Designing a minibinder for a DnaD domain-containing protein

The target is a DnaD domain-containing protein, or possibly one domain of it: MPRVYLTLEQELFRRIEEDANKNNITMNLLMQNIFERVYLGGLNYSDIVEKIGSDTVGFDYTAALNELIKETNERDDGEFTLVMLDSFSKQCISTVEKGYLQPSTLRAKLGKLYNSVVEKDKNKANKDKVLPGVERARNDNGDLKFISRTAVYVKNSIKQK

The starting binder is: SNEAIAEAMAEELSELFEDDEIKEKVRQIFLAYLNGEISDEEVVDQFFDTVNPNGIFGMTEEDMLEFAQNYKEKYQ

In silico complex, binder last:
């Protein structure tokens, strides 16, 4: 039986734990039952997102990531950091008003998702890339480039891989 | 307690960490900060020196400072 490891934010953990205790079951059994009802019940991720909606409690990472992807693909060529993208700061601020994680935490998590797209694209044909022409920028010595400790990306539409 | 607050801080950022060893180092950094043993500048520098740079894609030094100060204000 395959095993997956999840890291839960403390508030999410606390709420799941509370509900499991209320129903006299373990957190594992509760989560397994929920996943079974959704995925063996014929739903998928897109169905869940559509039914729940992006304006419920919880940050919609998929929508936020898609806005970053759109903005990146519309940018001129050159180096950038995520904080230079207008949609990056704007999205995280609006979520805080609903009592979620700090804006800085949302930016860090969203940034990790964005980087995962860039890394996964390395294994795709150019026509299948989500962020064509985008890669981590490097210094003259070949090391990864950082500005104020933040990853630098470069977009080069002519040099698409 | 400061130990409980430091644990909460490390858990909130836990997806940034490659393993539990880095998470524990970060918890100790936040605990030292909450105990007044290191300054605002030191908590930011020590955090970024400890976390793998490849895992820092959208968090700036200002973000980390804001994160740490907000926890300190909320619980102290």
């Amino acid at each position: 039986m395959p095993r997956v490891y999840l890291t839960l934010e403390q508030e999410l953990f606390r709420r799941i734990e509370e509900d499991a205790n209320k129903n006299n079951i373990t957190m594992n059994l509760l989560m397994q039952n929920i996943f079974e009802r959704v995925y063996l019940g014929g739903l998928n991720y897109s169905d869940i997102v559509e039914k729940i909606g992006s304006d419920t409690v919880g940050f919609d990472y998929t929508a936020a990531l898609n806005e970053l992807i759109k903005e990146t693909n519309e940018r001129d060529d050159g180096e950038f950091t995520l904080v230079m993208l207008d949609s990056f700061s704007k999205q995280c601020i609006s979520t805080v008003e609903k009592g979620y994680l700090q804006p800085s935490t949302l930016r860090a998590k969203l940034g990790k998702l964005y980087n995962s797209v860039v890394e996964k694209d390395k294994n795709k044909a150019n026509k299948d890339k989500v962020l064509p022409g985008v890669e981590r920028a490097r210094n003259d010595n070949g090391d990864l480039k950082f500005i104020s400790r933040t990853a630098v990306y470069v977009k080069n539409s002519i040099k698409q891989k | 307690s400061n130990e409980a607050i430091a644990e909460a801080m490390a858990e909130e950022l836990s997806e940034l960490f490659e393993d539990d060893e880095i998470k524990e180092k970060v918890r100790q950094i936040f605990l030292a900060y909450l105990n007044g043993e290191i300054s605002d500048e030191e908590v930011v520098d020590q955090f970024f020196d400890t976390v793998n740079p490849n895992g820092i894609f959208g968090m700036t030094e200002e973000d980390m400072l804001e994160f740490a100060q907000n926890y300190k204000e909320k619980y102290q």

All structures and binding outcomes here are computed predictions, untested by experiment.

How is binding affected by P53M/N54M/T60Y, in a binder loop where P53 rests on target F146 and the other two only graze the target? Negatively, by prediction. Y60 settles against target V83, S148 and T150, but neither methionine holds a contact. Losing the proline's packing and rigidity may outweigh what tyrosine adds.

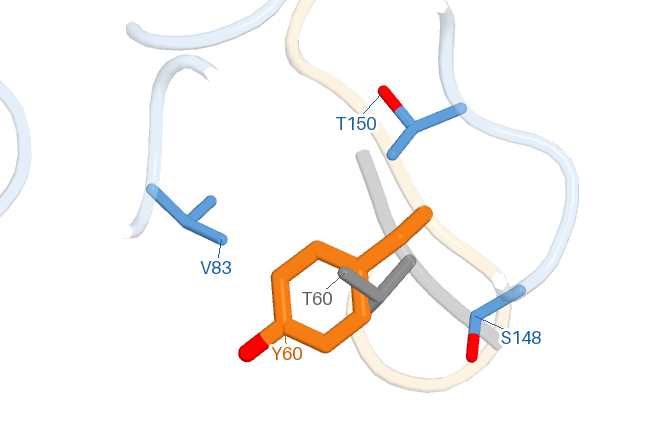
T60Y beside target V83, S148 and T150, with the old side chain gray, the new one orange and target residues blue. These views use one predicted model apiece and draw its polar contacts as dashes; the description keeps to bonds found in a majority of the models.

Is I56K/F57Q/F67W likely to harm binding? Binder I56 barely reaches the target, loop neighbor F57 lies against target G111, K112, N115 and R136, and F67 in helix 4 contacts target Q102. Yes, it is predicted to be harmful. Q57 and W67 gain hydrogen bonds to target Y153 and T105, but the binder loses its E66 salt bridge to target R107 and its N70 bond to target Q102. The bulky tryptophan may unsettle helix 4.

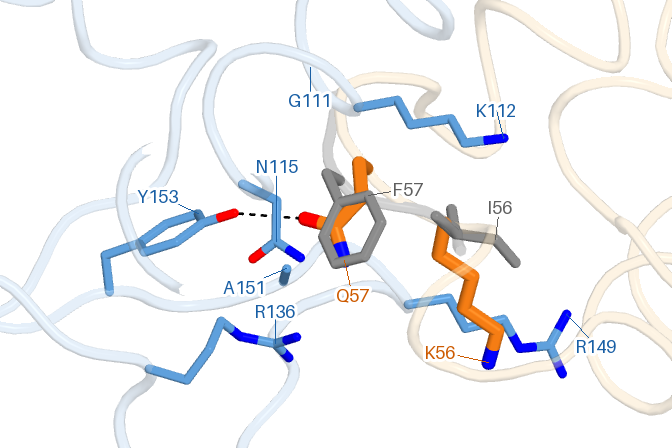
F57Q and I56K near target K112, N115, R149 and Y153.

Is L13I/F67Y/N70L bad news, given that binder L13 in helix 1 touches target T105, while F67 and N70 hydrogen-bond to target Q102? Yes, the model says so. I13 loses contact, Y67 only skims the surface, and leucine cannot replace the amide's hydrogen bond. Binder E12 also lets go of target L101 and T105, suggesting that this whole patch loosens.

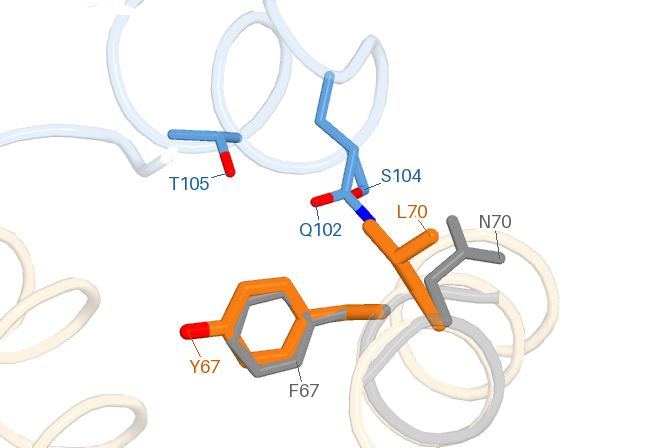
F67Y and N70L near target Q102, S104 and T105, with the old binder laid onto the new pose.

Does E7W/E15F/I22E improve or spoil binding? Of these binder residues, only E15 in helix 1 engages the target, forming a salt bridge with K109 and a backbone hydrogen bond with K112. It improves predicted binding, and this variant becomes the template, the base for further changes. F15 keeps the backbone bond and spreads over target T105, A108 and K109, while W7 and E22 make no lasting contact. Broader nonpolar packing plausibly repays the lost salt bridge, though no change is tested alone.

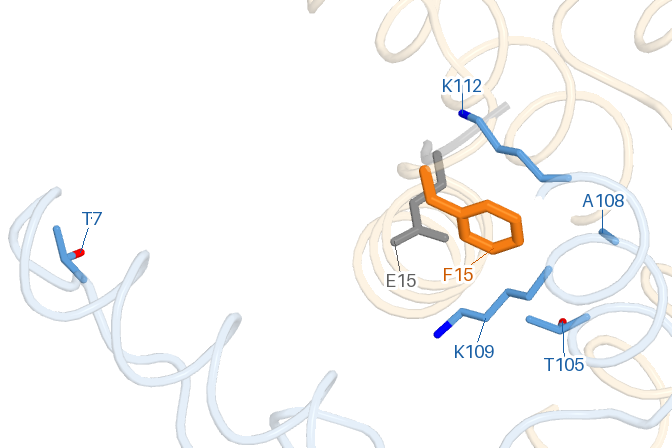
E15F beside target T105, A108, K109 and K112.

What does F15L/D49R/Y75L do to binding? Besides the F15 packing, it alters binder D49 in helix 3, paired with target R149, and Y75 in helix 4, which meets target K98 and G99. Predicted binding suffers badly, and the pose moves. L15 no longer covers target T105 or A108, and L75 loses contact. R49 puts a positive charge near target R149, probably turning attraction into repulsion.

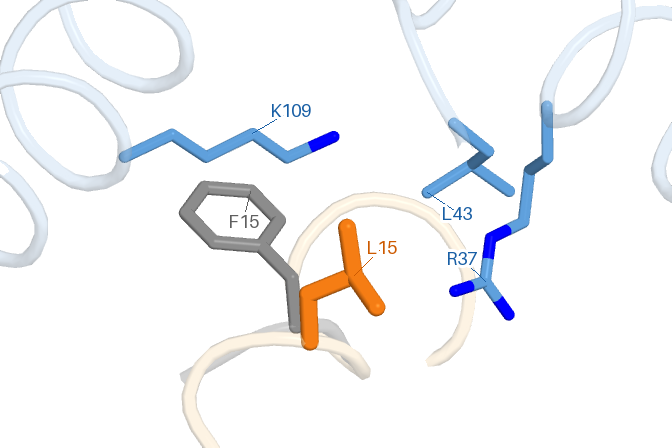
F15L with target R37, L43 and K109, the old binder laid onto the new pose.

Is F57Y, where the binder's ring lies against target G111, K112 and N115, likely to be harmful? No, it is predicted to be neutral, and the template stays. Tyrosine keeps that packing and adds a hydrogen bond to target N115, while binder Y75 slips off target K98. The new bond may merely replace one with water.

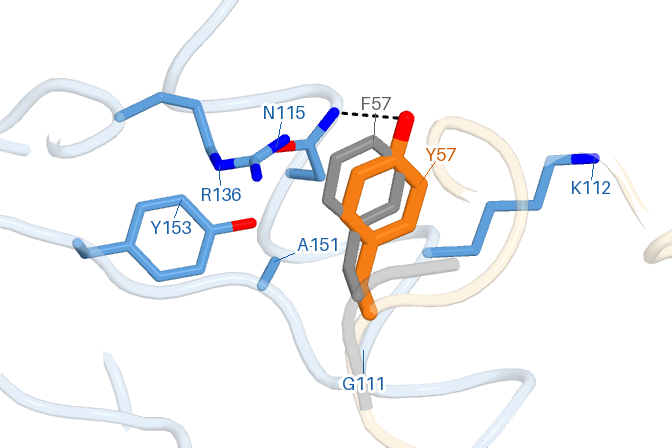
F57Y beside target G111, K112 and N115.

Is S1E/F48D/T60L bad news, when binder S1 is free, F48 leans on target R149 and T60 brushes target V83 and T150? Yes, very bad news in the prediction, which finds no reliable binding pose. Aspartate might seem a natural partner for arginine, but it removes a large nonpolar side chain that may also support helix 3.

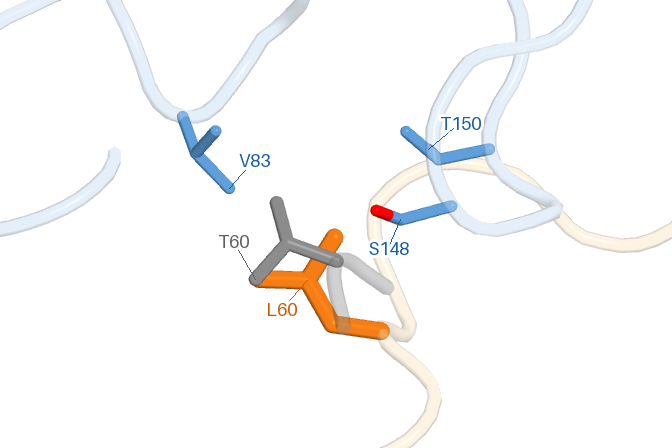
T60L with target V83, S148 and T150.

Would L13R/F15Y/D49A help or hurt? It replaces the binder's helix 1 contacts with target T105, A108 and K109, along with a salt bridge to target R149. It is predicted to hurt greatly, leaving the binder's placement uncertain. Putting arginine near a lysine-bearing target helix while removing an acid could weaken both patches at once.

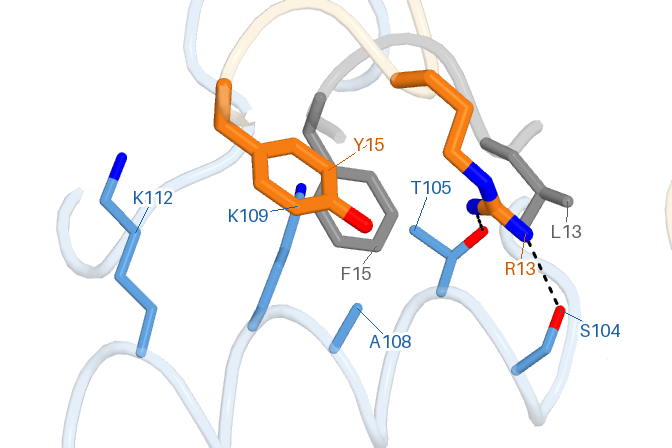
F15Y and L13R with target T105, A108, K109 and K112.

How is binding affected by N70S, where the binder's asparagine touches target V96 and Q102 and hydrogen-bonds to the latter? Negatively, in the model. Serine keeps a hydrogen bond but loses the packing, and binder F67 drops its backbone bond to target Q102. The site seems to need asparagine's size as well as its polarity.

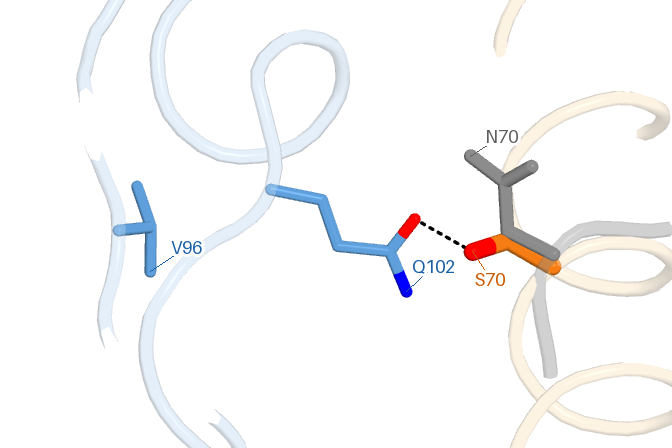
N70S beside target V96 and Q102.

Is S14G/D45G/F48M likely to do harm? Binder S14 has no stable partner, while D45 and F48 hold target R149 by charge and packing. Yes, predicted binding worsens. M48 still touches the arginine, but the salt bridge from position 45 goes, as does packing by binder E61. Two glycines may also destabilize their helices.

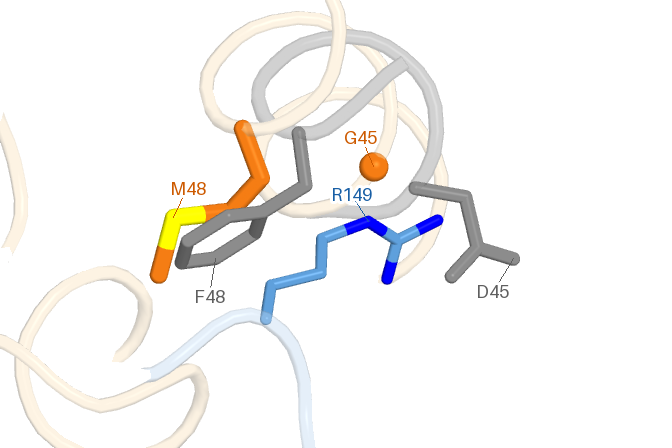
F48M and D45G beside target R149.

Is F15M/K74V/Y75E bad news, as it replaces the helix 1 ring and the binder's end contacts with target V96, K98 and G99? Yes, the predicted loss is large, and the binder shifts. M15 reaches target K109 and K112 but leaves T105 and A108, while V74 and E75 disengage. Weakening two separate anchors probably explains the drop.

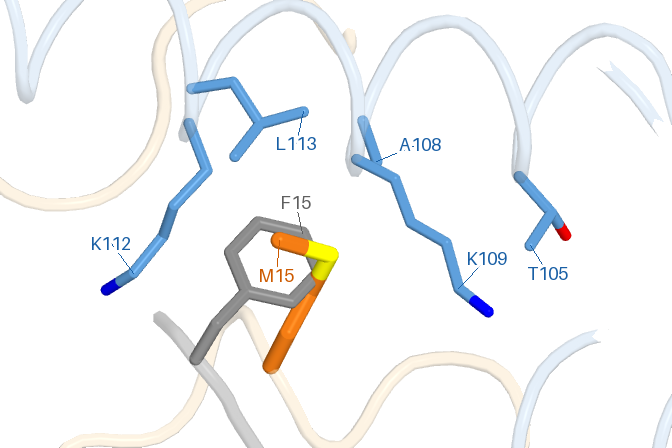
F15M beside target T105, A108, K109 and K112.

Does N52D, at a binder loop position with no persistent target contact, improve or spoil binding? It improves the prediction and becomes the template. D52 only grazes target R149, but the pose adjusts: binder L16 gains contacts with target K109 and K112, and binder E18 pairs with K112, while binder F15 and P53 give up some packing. Extra negative charge may suit this basic surface, although direct contact hardly explains the gain.

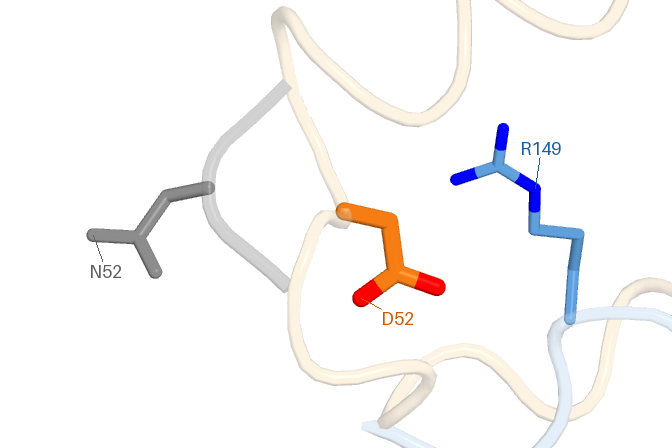
N52D near target R149, with the old binder laid onto the new pose.

How does binding respond to F15M/L16Y/D45I? Binder F15 now touches target N24 and K109, L16 meets target A108, K109 and K112, and D45 pairs with target R149. The predicted response is strongly negative, with no trustworthy pose. Tyrosine may be too large for the leucine's place, and isoleucine cannot form the salt bridge.

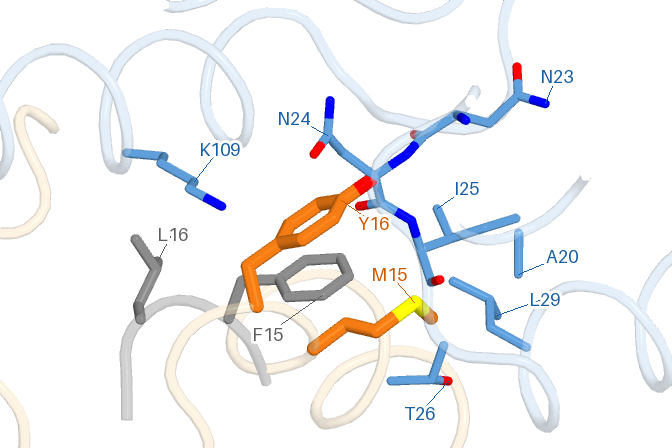
L16Y and F15M with target N24, T26, L29 and K109, the variant laid onto the earlier design's pose.

Is L16M/F57N/N70H likely to be harmful, with binder L16 and F57 both on target A108 and N70 bonded to target Q102? Yes, severely so in the prediction. H70 preserves its contacts and N57 hydrogen-bonds to target N115 and Y153, but the pose moves. M16 loses target K109 and K112, and binder G55 loses its backbone bond to target A151. The new polar contacts apparently cannot compensate.

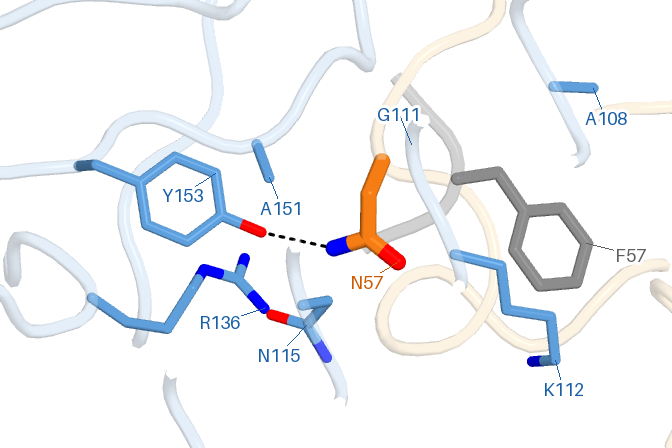
F57N among target A108, G111, N115 and Y153.

Is Y33W/E37D/F57Y bad news, when only F57 of these binder residues holds a target contact, at A108? No, it is predicted to be good news, and this becomes the template. Y57 covers target A108 and K112, while W33 and D37 stay off the interface. Since F57Y alone was neutral earlier, the gain may depend on the shifted pose or on indirect effects of the other changes.

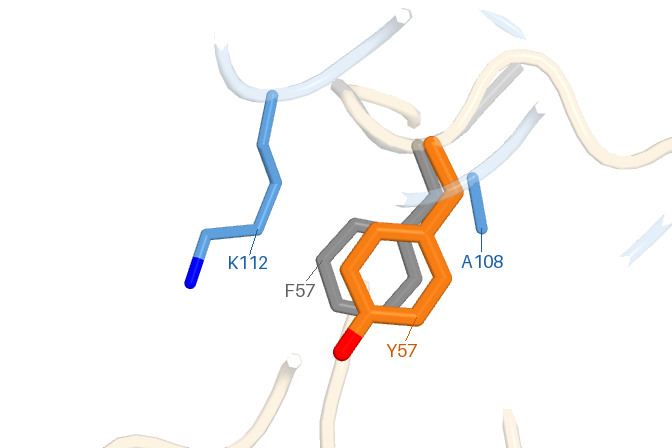
F57Y beside target A108 and K112.

Would F48L, at the binder ring resting on target R149, improve or spoil binding? It is predicted to spoil it. Leucine still touches the arginine, but binder E61 loses its salt bridge to target R149 and a backbone bond to target S148. The flat aromatic ring may position the arginine for its other partners.

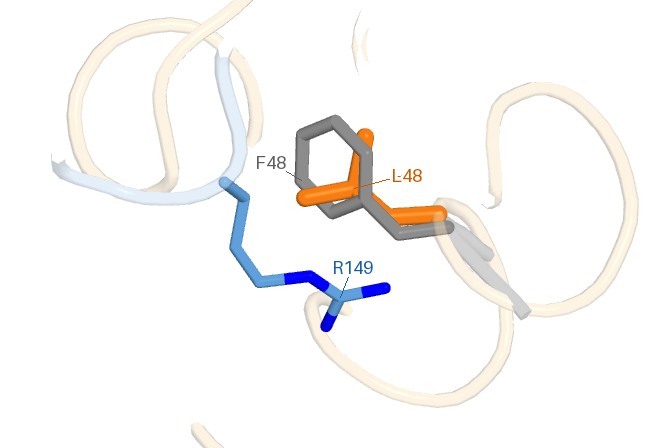
F48L beside target R149, with the old binder laid onto the new pose.

The best design carries E7W/E15F/I22E, N52D and Y33W/E37D/F57Y. Its predicted binding is far better than the start's, with a confidently modelled interface in which binder W7 now reaches target M1, N28 and Q32.

Its sequence is: SNEAIAWAMAEELSFLFEDDEEKEKVRQIFLAWLNGDISDEEVVDQFFDTVDPNGIYGMTEEDMLEFAQNYKEKYQ

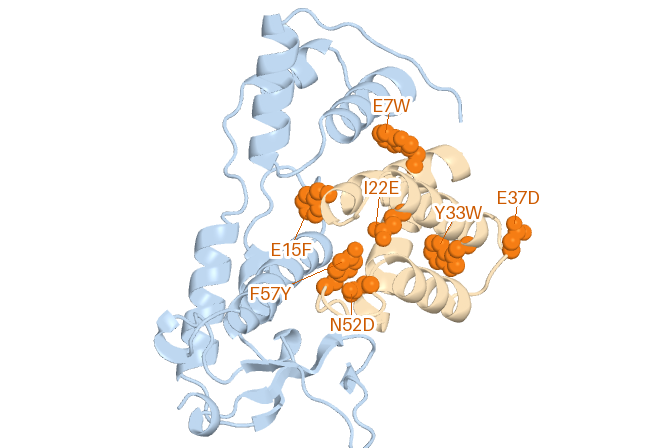
The final complex, with the target pale blue, the binder pale orange and side chains that differ from the start as orange spheres.

What does this target want from a binder? The predictions favor nonpolar cover for the target helix from T105 to K112, supplied by binder L13, F15, L16 and an aromatic ring at 57. Around target R149, they favor acids at binder 45, 49, 52 and 61, with phenylalanine at 48. Target Q102 is held by binder E12, F67 and N70, and target R107 pairs with binder D63.

The predictions argue against shrinking binder F48 or N70, each costly on its own. Evidence from combined changes also discourages replacing F15, stripping the acids near target R149, adding positive charge there, or trading the ring at 57 for a small polar group. An extra hydrogen bond is no guarantee of better predicted binding.